How can a small protein grip a surface where oily side chains lie right beside charged ones? The target, a peptidylprolyl isomerase from Pseudomonadota, posed this problem at a site built largely from loops. Covering nonpolar groups is generally favorable, but stripping water from a charge is costly unless a partner replaces it.

Target sequence: MEEYFSMNSPKFDAIEVSHILLDDEGKAKEMISYLRDDPDAFAEMAREHSIADTKDSGGVIGKVLRGSLKPDIEAKIFNAAVGDLLGPFASLDRSCFEIFAVTAKYPAQLDEDVASEIKRLLREQWLMTRAQEHIIEAL

Starting minibinder, 94 residues: SDRELLRRVFAENADEIRRASPAILRLLNRGARRIARHAQALGSAERLLYLRDPEGNYGEVLLRREGDYVRVKIVAEDPDGKLSTVRFRIRIRR

Structure prediction before any mutation:
């Protein structure tokens, strides 16, 4: 139980982000460079320059669920530290560019809900392993 | 209702949707309700949404309010990395 949680705790993390969406790559590169020098300006820059509707809240997205973003961007966001700036990330057709700020991380806690899910996953993995080794047990 | 909204969106954009790639059609079938909901809630700015499906297609949806319509652009990447695009619009006011 605890070993699985320790080895796999990132699967159960919650993380909060803010973002700035821009329609020009040069602007996005200048923006992230400026914000690295003055991180406290993020909300102001979002309100003034972001094309996303989140601009009105200073770029706040809130909690990010695993599976809701492009996998490589998601991996970078979840591995970043609070206060990190990431990007600019180009859209698939390069029509817009996104800068993220990691504003909070909530490491998963081994509560009853997480423990129940881990027990289910371990049972499933154990059954798969025993089937491969030609050992059969009832569920 | 969501069902009536989706019928209207598909009817009003039939030509664009019929010509869309298989990747876009699968992503749209999975995400149309979410797209319509976000389009109805959108103010004067833009919104970027992400879509995935079990077949490994990935899509990016850009919503932009233009008067009584929200313009929708979906760019999809299939598992082979091939890109495709569809553009259509959703009427917000009648």
């Amino acid at each position: 139980m605890e070993e699985y949680f320790s080895m796999n705790s990132p699967k159960f993390d919650a993380i909060e982000v803010s973002h700035i969406l821009l329609d020009d790559e040069g602007k996005a590169k200048e923006m992230i460079s400026y914000l690295r020098d003055d991180p406290d300006a993020f909300a102001e820059m979002a309100r003034e320059h972001s094309i996303a509707d989140t601009k009105d809240s200073g770029g706040v997205i809130g909690k990010v669920l695993r599976g809701s973003l492009k996998p490589d961007i998601e991996a970078k966001i979840f591995n970043a530290a609070v206060g990190d700036l990431l990007g600019p990330f180009a859209s698939l057709d390069r029509s817009c560019f996104e800068i993220f700020a990691v504003t909070a991380k909530y490491p998963a806690q081994l509560d009853e809900d997480v423990a129940s899910e881990i027990k289910r996953l371990l049972r499933e993995q154990w059954l798969m392993t025993r089937a491969q080794e030609h050992i059969i047990e009832a569920l | 209702s969501d069902r009536e909204l989706l019928r209207r969106v598909f009817a009003e954009n039939a030509d664009e949707i019929r010509r869309a790639s298989p990747a876009i059609l699968r992503l749209l079938n999975r995400g149309a309700r979410r797209i319509a909901r976000h389009a109805q809630a959108l103010g004067s700015a833009e919104r970027l949404l992400y879509l995935r499906d079990p077949e490994g297609n990935y899509g990016e949806v850009l919503l932009r309010r233009e008067g009584d319509y929200v313009r929708v652009k979906i760019v999809a990447e299939d598992p082979d990395g091939k890109l495709s695009t569809v553009r259509f619009r959703i009427r917000i006011r009648r």

All structures and effects described here came from computational prediction, and none was measured. Each candidate was made from and compared with the baseline, the best design up to that point.

The first candidate was R30A+E46S. The binder's Arg30, in helix 2, had no stable target contact, while Glu46, in strand 1, lay against target Ile51 and formed backbone hydrogen bonds with Ile51 and Asp53. The predicted effect on binding was positive, and both mutations entered the baseline. Ala30 made no lasting contact, and Ser46 kept only the backbone bonds, so the contacts did not explain the gain.

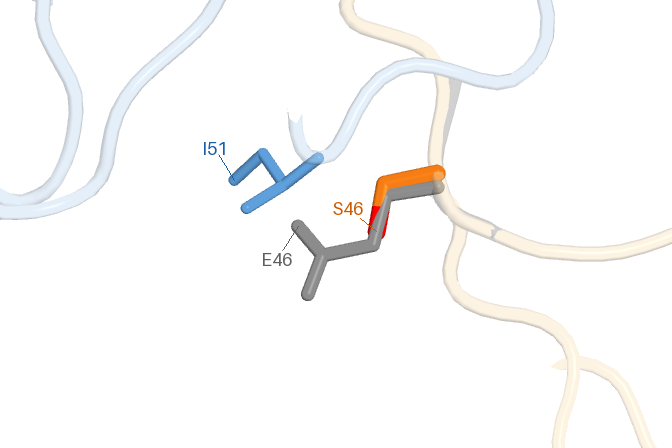
E46S beside target Ile51, with the old side chain gray, the new one orange and the target residue blue. Only one of the repeated predictions is pictured each time, with dashes for its possible hydrogen bonds; only those that persist from model to model count as bonds in the text.

A45D+Y50F changed a loop alanine touching target Asp53 and a strand 1 tyrosine that rested on target Leu69 and Lys70 and hydrogen-bonded to Glu98. The pair was predicted to be neutral for binding and was not kept. Binder Asp45 sat near the like-charged target Asp56, and Phe50 kept the packing without the hydrogen bond, suggesting that the hydroxyl was dispensable.

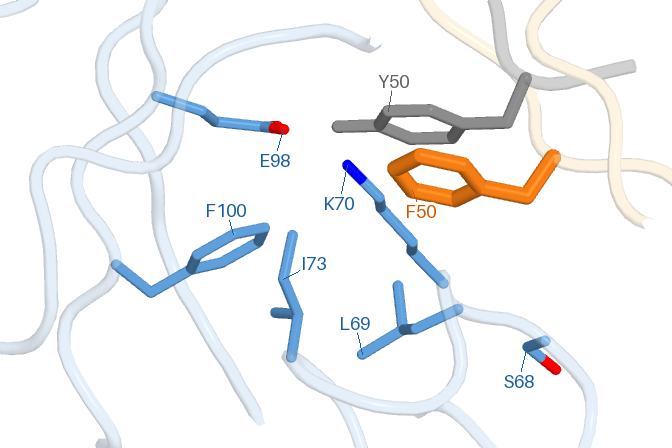
Y50F among target residues including Leu69, Lys70 and Glu98.

S46A+L83K altered the backbone-paired serine and a strand 4 leucine lying against target Leu92. For this binder, the combination was binding-neutral in the model, so the baseline stood. Ala46 preserved the pairing, and Lys83 hydrogen-bonded to the backbone of target Leu92, perhaps offsetting the lost packing.

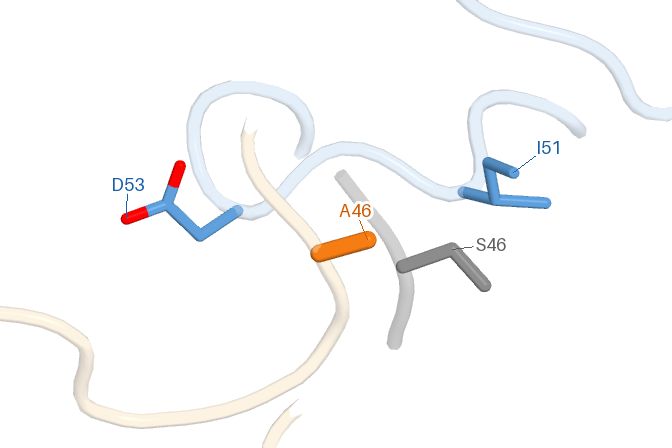
S46A with target Ile51 and Asp53.

L42R+E77Y replaced a loop leucine touching target Asp53 and a strand 3 glutamate touching target Leu92. Predicted binding deteriorated, and the candidate was dropped. Tyr77 still met that leucine, but Arg42 found no stable partner. Lost loop packing or the bulkier ring could have been responsible.

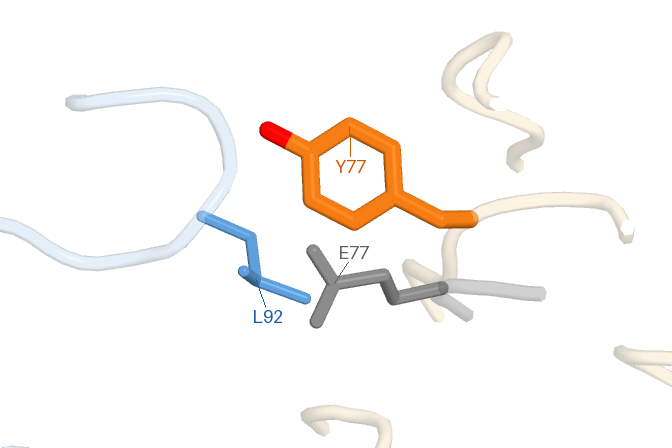
E77Y near target Leu92, with the old binder overlaid on the new pose.

L42M+S46G revisited two binder residues beside target Asp53, one touching it and the other paired with its backbone. The computed effect on binding was neutral, leaving the baseline unchanged. Met42 only grazed the aspartate, while binder Gly43 gained a backbone hydrogen bond to it. Gly46 stayed paired, as expected of an interaction that needs no side chain.

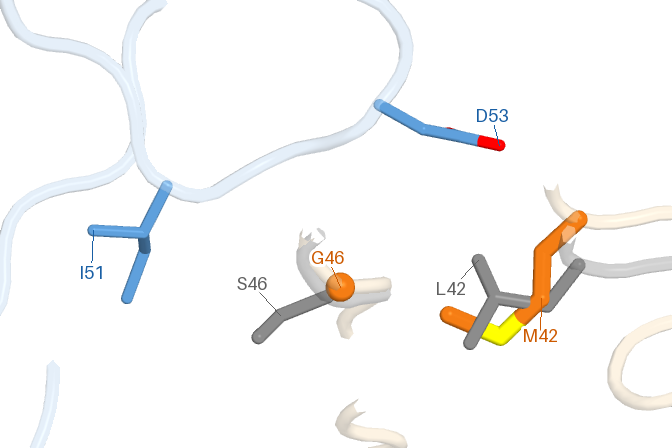
L42M+S46G with target Ile51 and Asp53.

K73E+E77I lay in strand 3, where Lys73 formed a salt bridge with target Asp93 and a hydrogen bond with target Ser95, and Glu77 touched target Leu92. The pair was predicted to be strongly unfavorable and was discarded. Ile77 kept its contact, but Glu73 put a negative charge beside the aspartate. Turning attraction into repulsion was the likeliest cause.

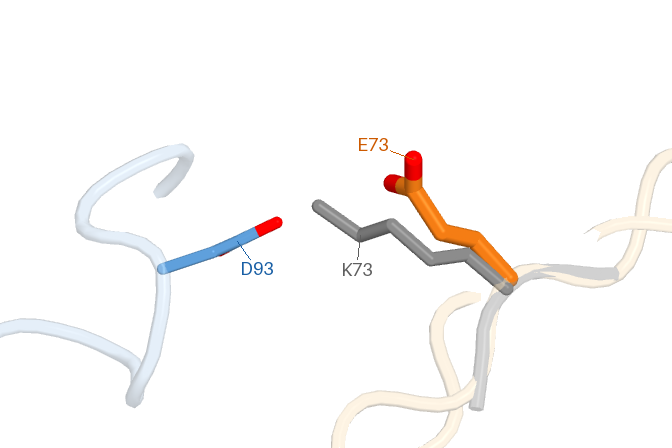
K73E near target Asp93, with the old binder overlaid on the new pose.

V75S+L83N exchanged two nonpolar residues covering target Leu92, with the valine also reaching target Asp93. For this binder, the mutations hindered modelled binding and were set aside. Ser75 touched only the leucine, and Asn83 had no persistent contact, probably leaving this oily spot less well covered.

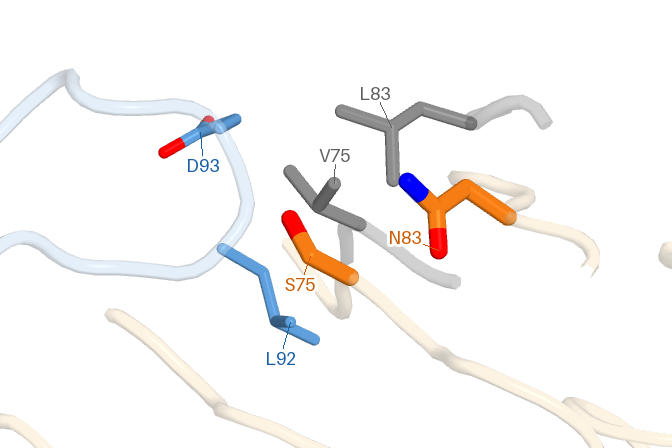
V75S+L83N with target Leu92 and Asp93.

Next came L48Q+E60Q. Leu48, in strand 1, nestled against target Leu21 and Cys96. Glu60, in strand 2, formed a salt bridge with target Lys70, touched Ser91 and Leu92, and hydrogen-bonded to the latter's backbone. Predicted binding deteriorated sharply, so neither was kept. Gln48 traded its packing for a hydrogen bond to target Glu98, while Gln60 lost only the salt bridge. Either loss could have mattered.

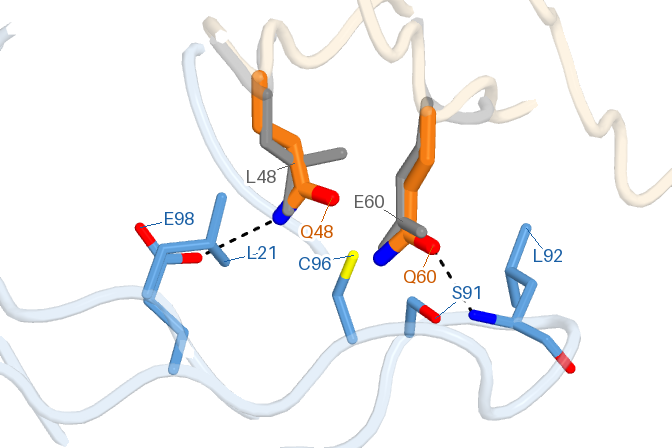
L48Q+E60Q with target Leu21, Leu92, Cys96 and Glu98, the old binder overlaid on the new pose.

S44Y+G59R enlarged a loop serine that grazed target Asp53 and a strand 2 glycine that grazed target Leu92. The predicted effect on binding was neutral, and the baseline stayed. Neither new side chain engaged the target consistently, and contacts gained and lost elsewhere may have balanced out.

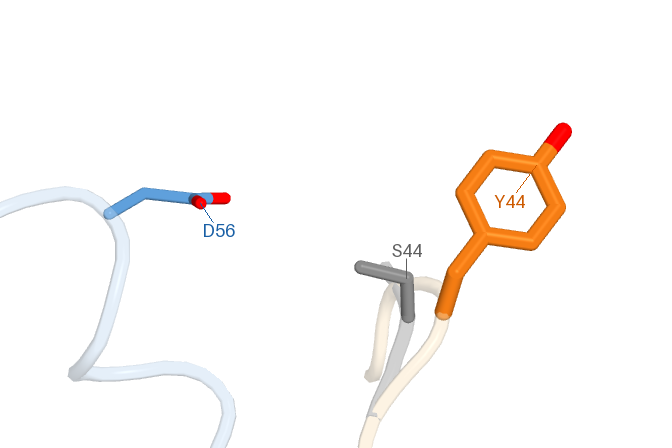
S44Y with target Asp56.

R47T+L48I changed strand 1 neighbors: an arginine salt-bridged to target Asp53 and the leucine against target Leu21 and Cys96. The pair was computed to be unfavorable for binding and was dropped. Thr47 offered a hydrogen bond in place of the bridge, and Ile48 missed the cysteine, plausibly making both weaker substitutes.

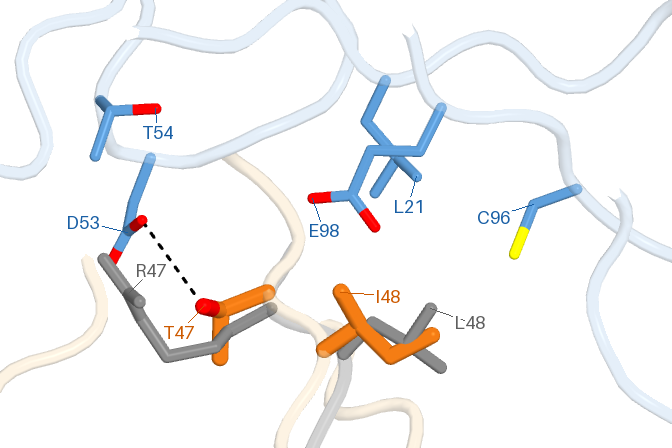
R47T+L48I among target residues including Leu21, Asp53 and Cys96.

R47Q+V75Y replaced the same bridging arginine and the valine lying over target Leu92 and Asp93. For this binder, the combination greatly hindered predicted binding and was rejected. Tyr75 kept its contacts and added a hydrogen bond to target Asp93, but Gln47 disengaged. The missing bridge was a likely cause, although binder Lys73 also lost its bond to target Ser95.

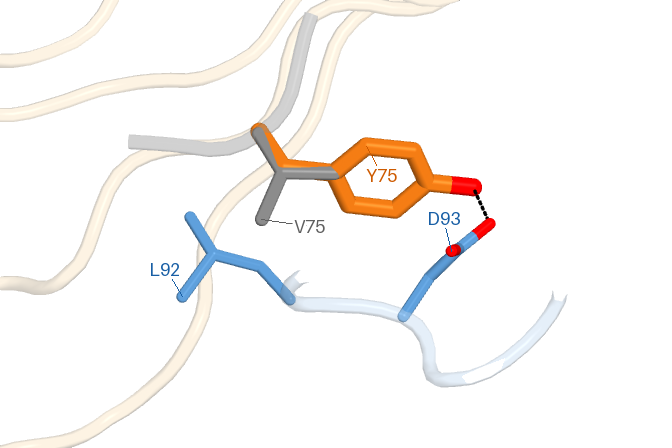
V75Y with target Leu92 and Asp93, the old binder overlaid on the new pose.

L48I+E60L returned to the leucine on target Leu21 and Cys96 and the glutamate linking target Lys70, Ser91 and Leu92. Modelled binding deteriorated steeply, and the baseline was retained. Ile48 held both contacts this time, but Leu60 touched only target Ser91, and the binder shifted position. The glutamate's polar interactions may have helped to align the two proteins.

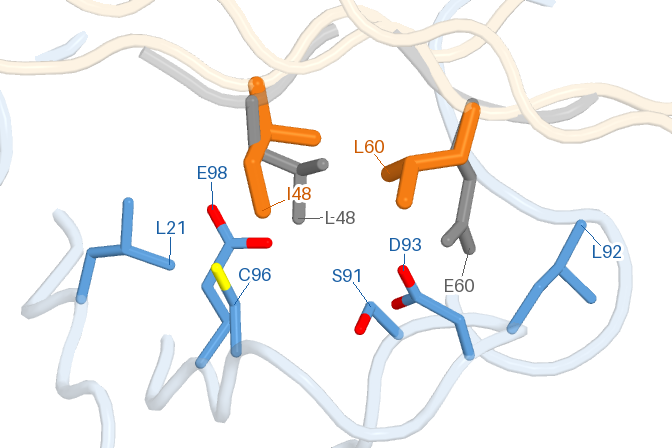
L48I+E60L with target Leu21, Ser91, Leu92 and Cys96, the old binder overlaid on the new pose.

F10L+G31N altered residues in binder helices 1 and 2, neither in regular contact with the target. The predicted effect on binding was positive, and this candidate became the baseline. Leu10 now leaned on target Leu139, while Asn31 had no stable partner. The added nonpolar contact may have helped, but an indirect contribution from Asn31 was also possible.

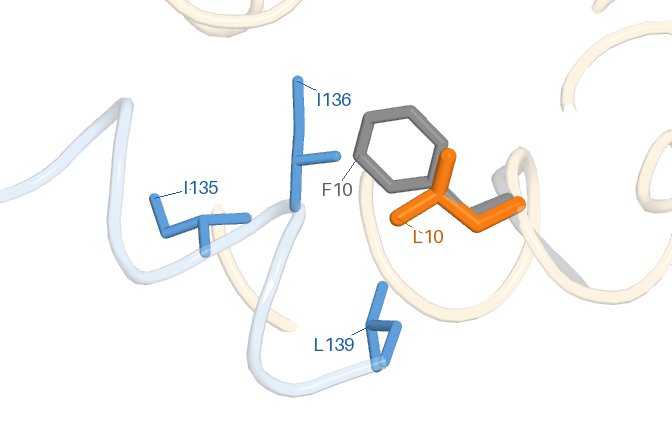
F10L with target Ile135, Ile136 and Leu139, the old binder overlaid on the new pose.

L6H+A30Q changed a helix 1 leucine without lasting target contact and the helix 2 alanine, which now brushed target Gln132. The pair was predicted to be unfavorable and was not adopted. His6 skimmed target Leu139, Gln30 had no stable contact, and binder Leu48 parted from target Cys96. These small differences offered no clear explanation.

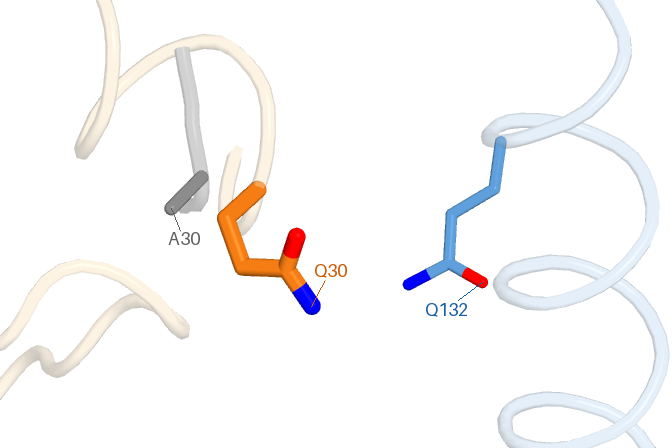
A30Q with target Gln132.

R47F+Y58F replaced the arginine paired with target Asp53 and a strand 2 tyrosine against target Lys70, Pro71 and Leu92. For this binder, the mutations severely hindered computed binding and were discarded. Phe58 preserved the ring's contacts, whereas Phe47 scarcely reached the aspartate, again pointing to the lost salt bridge.

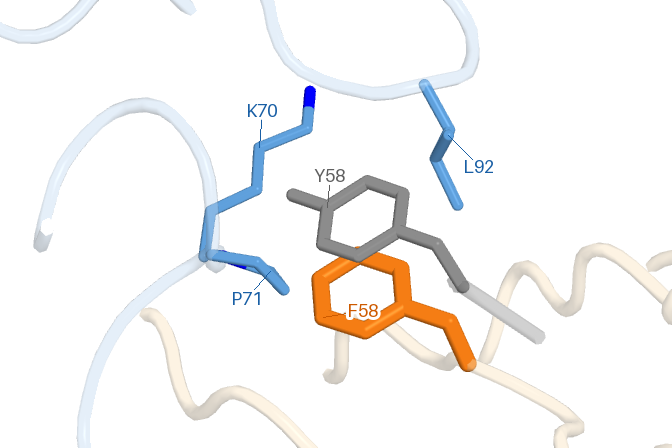
Y58F with target Lys70, Pro71 and Leu92.

A30G+V75E changed the alanine brushing target Gln132 and the valine over target Leu92 and Asp93. Predicted binding deteriorated, so the baseline held. Glu75 kept the packing but brought like charge to the aspartate, Gly30 grazed target Met128 and Gln132, and binder Leu10 lost target Leu139. Both repulsion and a helix loosened by glycine were plausible causes.

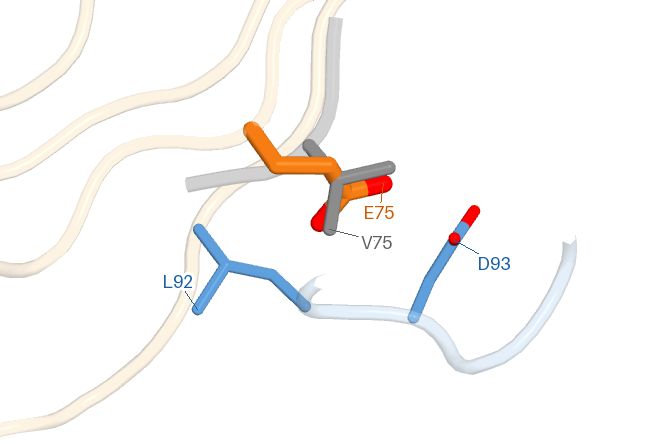
V75E with target Leu92 and Asp93.

L10F+G59A reverted the leucine on target Leu139 and added a methyl group to the glycine skimming target Leu92. The predicted effect on binding was neutral, and neither mutation was kept. Phe10 touched target Ile135 and Leu139, while Ala59 remained marginal. This suggested that the earlier gain had not depended on leucine specifically.

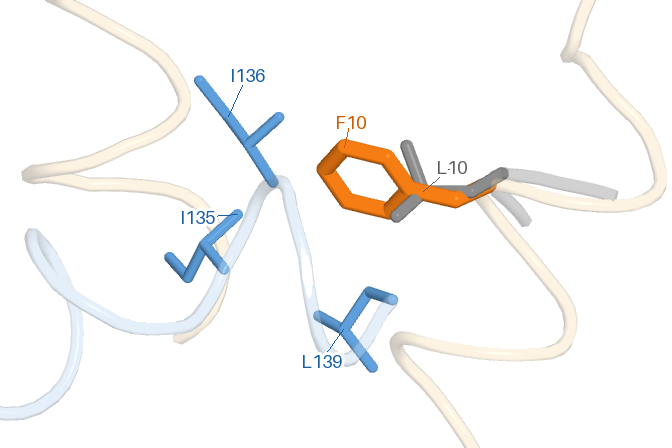
L10F with target Ile135, Ile136 and Leu139.

The best design overall carried F10L+R30A+G31N+E46S. It was predicted to bind far better than the starting design, with a confidently modelled interface.

Final sequence: SDRELLRRVLAENADEIRRASPAILRLLNANARRIARHAQALGSASRLLYLRDPEGNYGEVLLRREGDYVRVKIVAEDPDGKLSTVRFRIRIRR

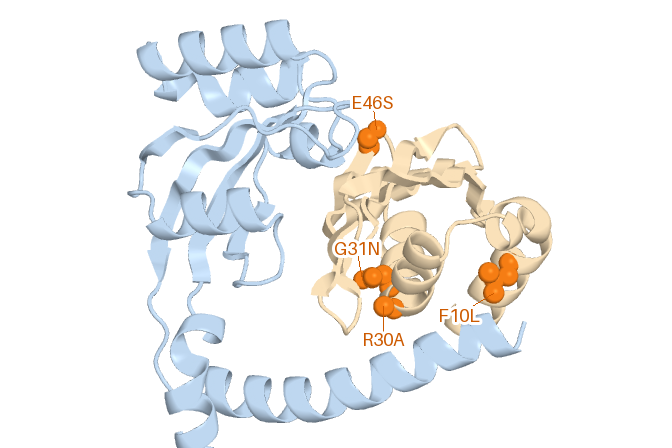
The whole final complex, with the target pale blue, the binder pale orange and side chains that differ from the start as orange spheres.

Because mutations came in pairs, lessons about single positions remained inferences. The predictions favored a binder whose strands matched the target's charges: Arg47 for target Asp53, Lys73 for target Asp93, and Glu60 bonded to the backbone of target Leu92, although its bridge to target Lys70 was absent from the final model. They also favored nonpolar packing, with Leu48 on target Leu21 and Cys96, and Val75 on target Leu92 alongside Leu83, where lysine was tolerated too.

Binder position 46 paired through its backbone and accepted serine, alanine or glycine. Aromatic rings at binder positions 50 and 58 covered the target stretch from Leu69 to Pro71, and either leucine or phenylalanine at position 10 could reach target Leu139. The predictions disfavored candidates that replaced binder Arg47, Leu48 or Glu60, put an acid beside target Asp93, or traded the nonpolar cover of target Leu92 for small polar side chains.